# Shaping a nanobody against a Puia dinghuensis protein

A tryptophan, with its broad double ring, sits on a strand of our target, the T9SS C-terminal target domain-containing protein from Puia dinghuensis. The sequence used here may be just one domain of that protein.

Target: MVTVYPNPFYNTISVSAAETFTHLILTSEQGVALWAKEYPGGITNTQIPVSGLPQGLYYLTIDGVTFKLLKN

Starting nanobody: EVQLQASGGGFVQPGGSLRLSCAASGATSDAYISGWFRQAPGKEREFVSAILTLGGVRHYYADSVKGRFTISRDNSKNTVYLQMNSLRAEDTATYYCAWGPGILPGSESGYWGQGTQVTVSS

All structures and binding effects here come from a model, and none is an experimental result. Residues are numbered sequentially along each chain, without an antibody numbering scheme. Every substitution is in the nanobody, and each mutant is built from and compared with the incumbent, the best design so far.

## 1. Positions 33 and 104

The first mutant changes I to L at position 33 in CDR1 and L to Y at position 104 in CDR3. Predicted affinity rises sharply, making this the incumbent. The starting design cannot be placed reliably on the target, but now L33 rests against the target's A33, L34, W35 and A36. Y104 lies against target L34, G52 and L53 and hydrogen-bonds to the S51 backbone. Tyrosine plausibly suits this mix of greasy side chains and exposed backbone, though either substitution could drive the gain.

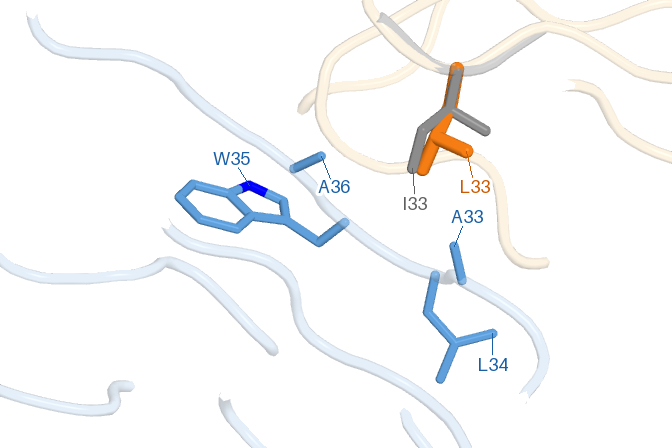
I to L at position 33, with the old side chain gray, the new one orange and target residues A33 to A36 blue. Dashes in these pictures mark polar contacts in a single prediction; the description keeps to bonds found in a majority of the models.

## 2. Positions 104 and 109

Y to I at position 104, with S to F at position 109 in CDR3, scores far below the incumbent. I104 keeps tyrosine's packing partners but loses its hydrogen bond. F109 settles against target W35 and P49, and binder D30 gains a salt bridge to target K37. Meanwhile, binder L33 slips off target A36, and binder P101 off W35. The new contacts apparently cannot repay the losses.

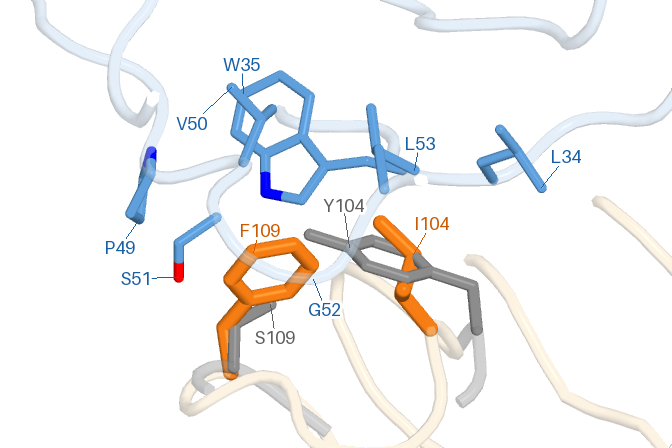
Y to I at position 104 and S to F at position 109, beside target W35, P49 and S51.

## 3. Positions 32 and 101

With Y to R at position 32 in CDR1 and P to V at position 101 in CDR3, the nanobody is expected to be a stronger binder. Both substitutions carry forward. R32 forms a salt bridge with the target's acidic E38, replacing tyrosine's packing and hydrogen bond. V101 preserves the contact with target W35 and the backbone hydrogen bond to A36, and also reaches K37. Charge pairing, wider packing or both may help.

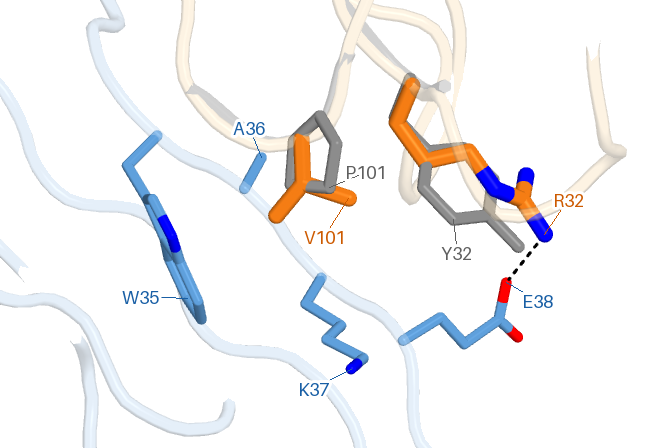
Y to R at position 32 and P to V at position 101, along target W35 to E38.

## 4. Positions 54 and 104

Next come L to H at position 54 in CDR2 and Y to H at position 104. Predicted affinity falls steeply, and no reliable binding arrangement emerges. The incumbent's L54 spans target H23, I25, A36, K37 and E38. Histidine may be too polar to reproduce the packing at either position.

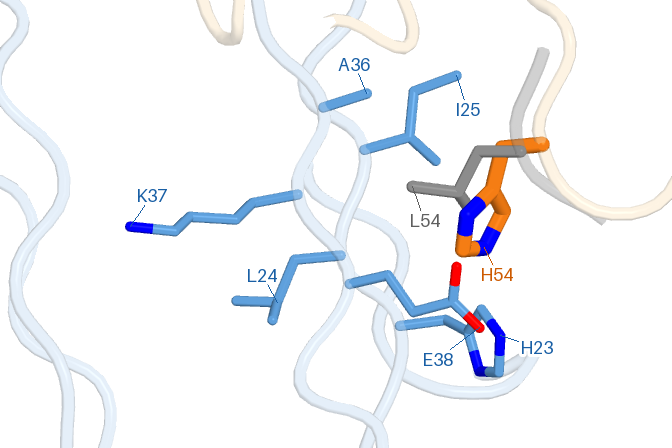
L to H at position 54, near target H23, I25 and A36 to E38.

## 5. Positions 52 and 104

Pairing L to I at position 52 in CDR2 with Y to L at position 104 is expected to reduce affinity greatly. L52 had leaned on target I25, but the mutant's placement is too uncertain to read new contacts. Leucine's lack of a hydrogen-bonding side chain at 104 may contribute.

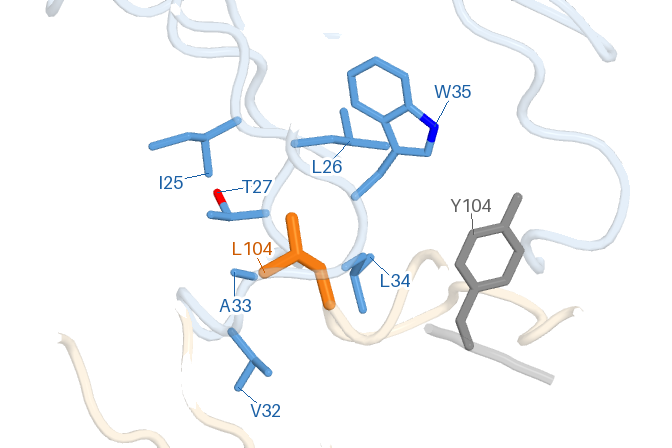
Y to L at position 104, overlaid on the incumbent's pose, with target I25 to T27 and V32 to W35.

## 6. Positions 33 and 55

This mutant carries L to N at position 33 and G to F at position 55 in CDR2. It scores far below the incumbent and has no convincing docking position. Polar asparagine probably suits the target's hydrophobic A33 to A36 stretch poorly. Phenylalanine also adds considerable bulk where glycine only grazed target H23.

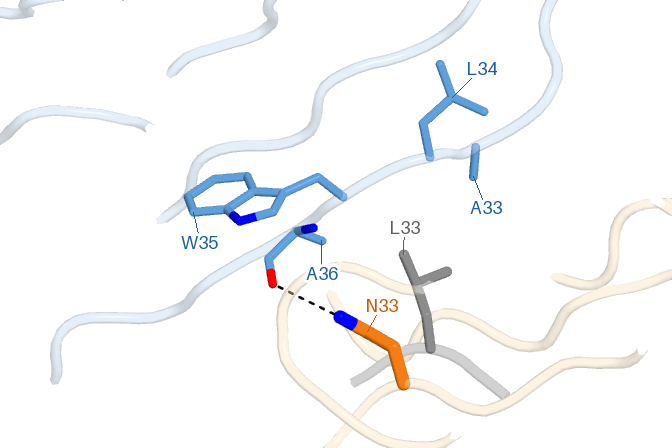
L to N at position 33, facing target A33 to A36.

## 7. Positions 54 and 101

Predicted affinity falls sharply with L to P at position 54 and V to L at position 101. The model cannot settle on a complex. Proline may distort CDR2 and forfeit leucine's broad contact, while leucine at 101 may fit target W35 and K37 less well than valine.

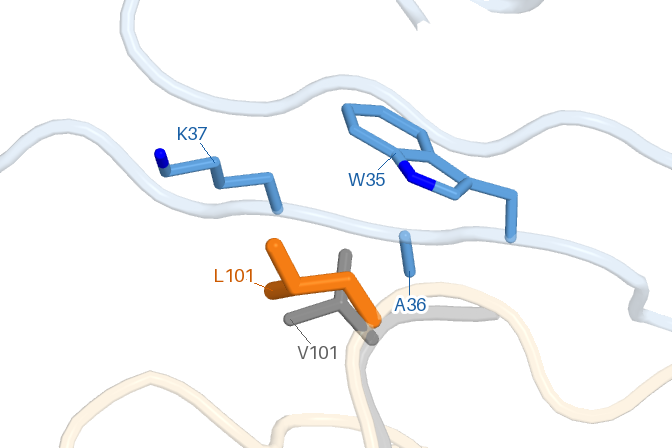
V to L at position 101, with target W35, A36 and K37.

## 8. Positions 101 and 104

Two reversions, V to P at position 101 and Y to L at position 104, are expected to give a much weaker binder. P101 retains the backbone bond to target A36 but lets go of K37. L104 still meets target L34 and L53, yet loses G52 and the S51 hydrogen bond. Binder L33 also leaves A36, so the interface thins in several places.

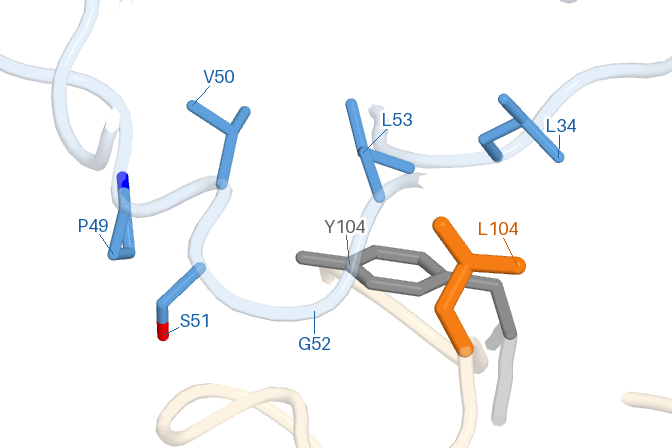
Y to L at position 104, beside target L34 and P49 to L53.

## 9. Positions 33 and 107

L to M at position 33 joins S to M at position 107 in CDR3, and the pair scores below the incumbent. M33 keeps leucine's partners. M107 reaches target W35, V50 and L53, where serine only brushed S51. However, binder Y104 loses target L34, G52 and its S51 bond, touching P54 instead. The longer side chain at 107 may be displacing it.

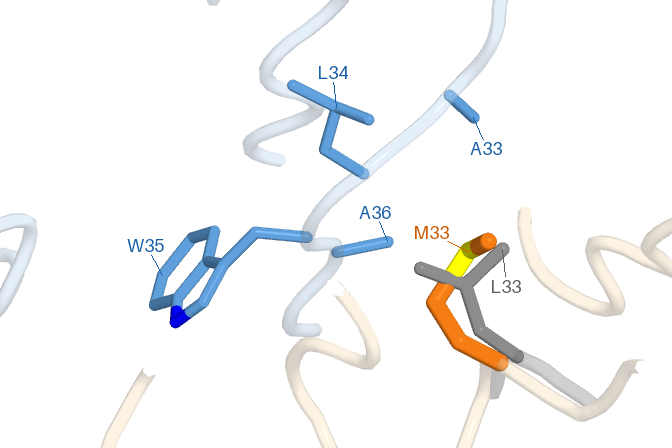
L to M at position 33, against target A33 to A36.

## 10. Positions 102 and 104

Within CDR3, G to D at position 102 and Y to W at position 104 are expected to reduce affinity substantially. The contacts do not explain why. W104 keeps the bond to target S51 and trades G52 for W35 and V50, while D102 presses on W35, which glycine only skimmed. A charge beside that ring, lost glycine flexibility or tryptophan's bulk could each be costly.

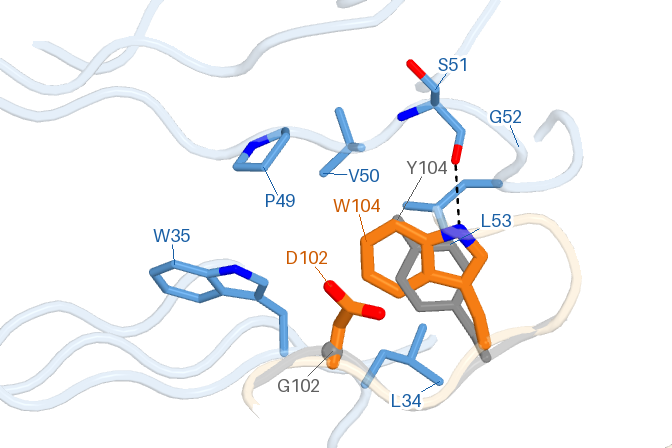
G to D at position 102 and Y to W at position 104, near target L34, W35 and S51.

## 11. Positions 104 and 109

Here Y to I at position 104 accompanies S to L at position 109. Predicted affinity falls a long way. L109 exchanges serine's faint contact with target W35 for packing against P49. I104 retains its neighbors but cannot hydrogen-bond to target S51, a possible source of the loss.

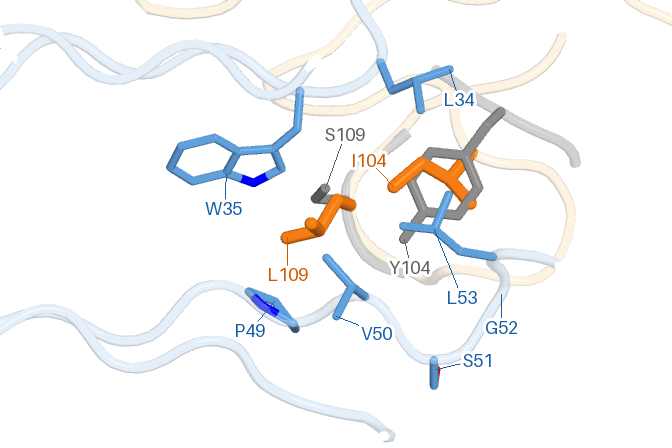
Y to I at position 104 and S to L at position 109, with target L34, P49 and S51.

## 12. Positions 32 and 101

R to F at position 32 and V to I at position 101 leave predicted affinity about level, so the incumbent stays. F32 lies against target E38 in place of the salt bridge, and I101 reproduces valine's contacts. The charge pair therefore seems dispensable, at least in this combination.

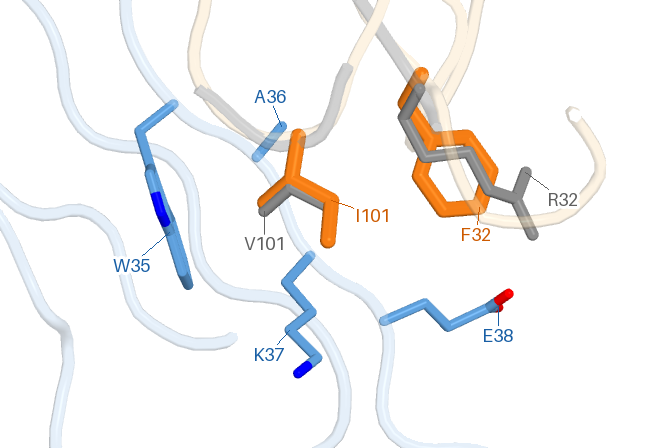
R to F at position 32 and V to I at position 101, along target W35 to E38.

## 13. Positions 52 and 109

The mutant with L to I at position 52 and S to T at position 109 scores far below the incumbent. I52 keeps target I25 and adds A36, while T109 only brushes W35 and P49. These small contact changes offer no clear explanation.

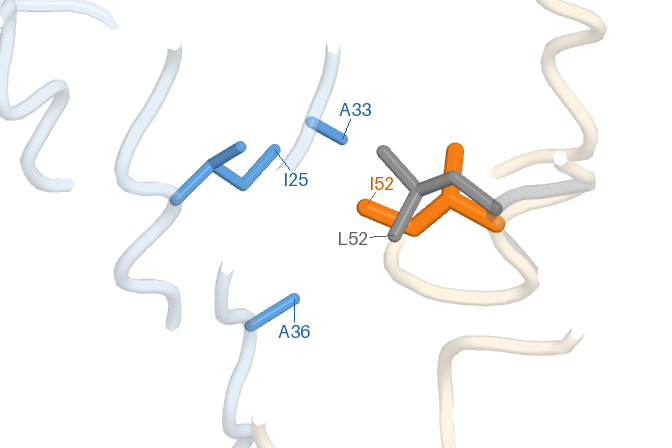
L to I at position 52, near target I25, A33 and A36.

## 14. Positions 52 and 104

Combining L to I at position 52 with Y to V at position 104 is expected to make a far weaker binder. Its position on the target is uncertain. Valine lacks tyrosine's reach and hydroxyl, but isoleucine at 52 also appears in earlier steep losses, so either could be responsible.

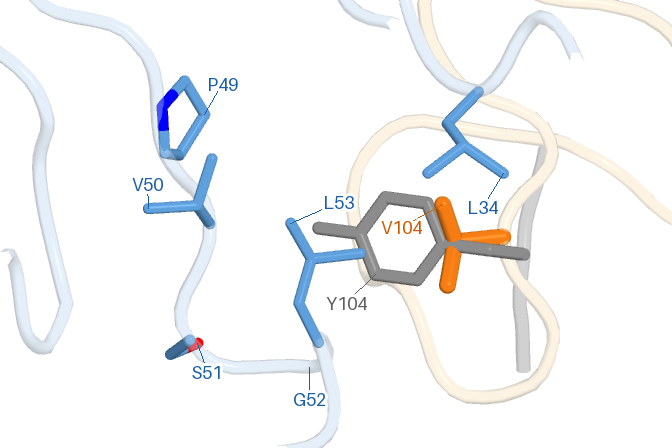
Y to V at position 104, with target L34 and P49 to L53.

## 15. Positions 107 and 109

After S to H at position 107 and S to N at position 109, predicted affinity falls. H107 only grazes target W35 and P49, and N109 makes no lasting contact. Binder Y104 shifts its hydrogen bond from the target's S51 backbone to that of P49, suggesting that nearby residues influence how it sits.

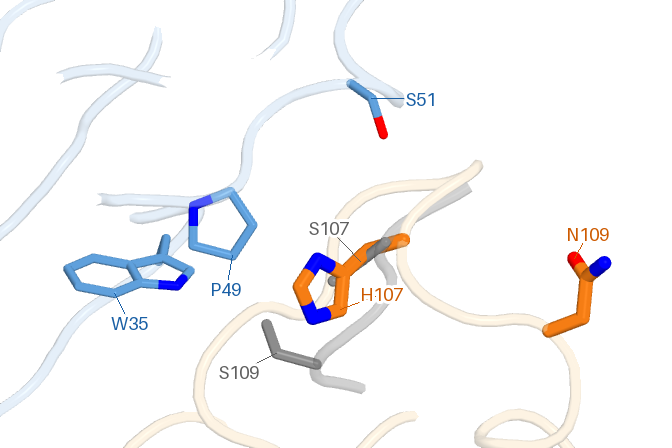
S to H at position 107 and S to N at position 109, beside target W35, P49 and S51.

## 16. Positions 31 and 55

A to Q at position 31 in CDR1, together with G to L at position 55, is expected to enhance affinity, and both are kept. Neither residue at 31 holds a contact with the target. L55 rests against target H23, which glycine scarcely reached. That packing is the likelier cause, although no mutant isolates it.

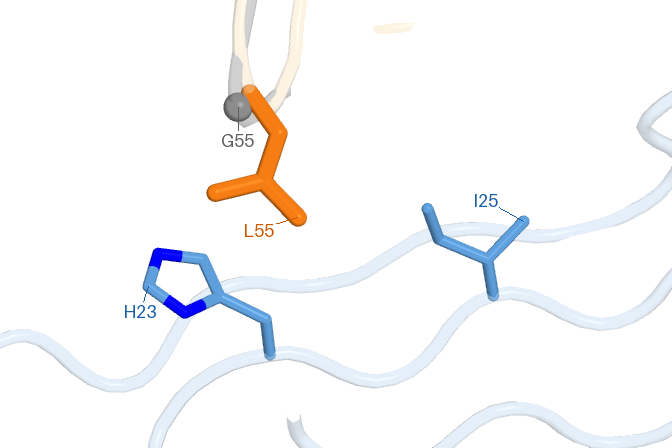
G to L at position 55, with target H23 and I25.

## What this target wants

Mutant 16 is the best design overall and is expected to be a far stronger binder than the start. It carries Q31, R32, L33, L55, V101 and Y104.

Final nanobody: EVQLQASGGGFVQPGGSLRLSCAASGATSDQRLSGWFRQAPGKEREFVSAILTLLGVRHYYADSVKGRFTISRDNSKNTVYLQMNSLRAEDTATYYCAWGVGIYPGSESGYWGQGTQVTVSS

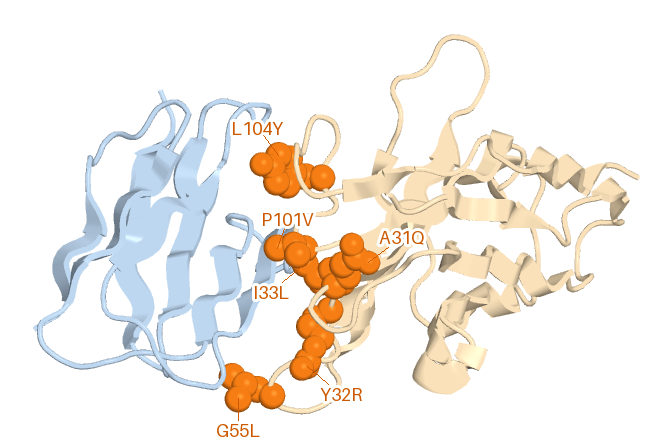
The final complex, with the target pale blue, the binder pale orange and side chains that differ from the start as orange spheres.

The predictions favor hydrophobic cover around target W35, supported by backbone pairing. Binder L33 and V101 supply the cover, while V101 and I103 form backbone hydrogen bonds with target A36 and L34, respectively. Leucines at 52, 54 and 55 cover the target's H23 and I25 patch, and framework residues F47 and Y60 meet target V32.

At 104, they favor tyrosine, which combines ring packing with hydrogen bonds to the target's P49 and S51 backbone in the final model. Binder E108 also bonds to S51. Every mutant that replaces Y104 scores far lower, though each carries a second substitution. There is more latitude at 32 and 101, where phenylalanine with isoleucine does about as well as arginine with valine.

With the same caution about paired substitutions, the predictions argue against polar residues at 33 or 54, proline at 54, isoleucine at 52, aspartate at 102 and larger replacements for the serines at 107 and 109. Extra contacts appear to be of little use when they unsettle the tyrosine or the packing along the strand.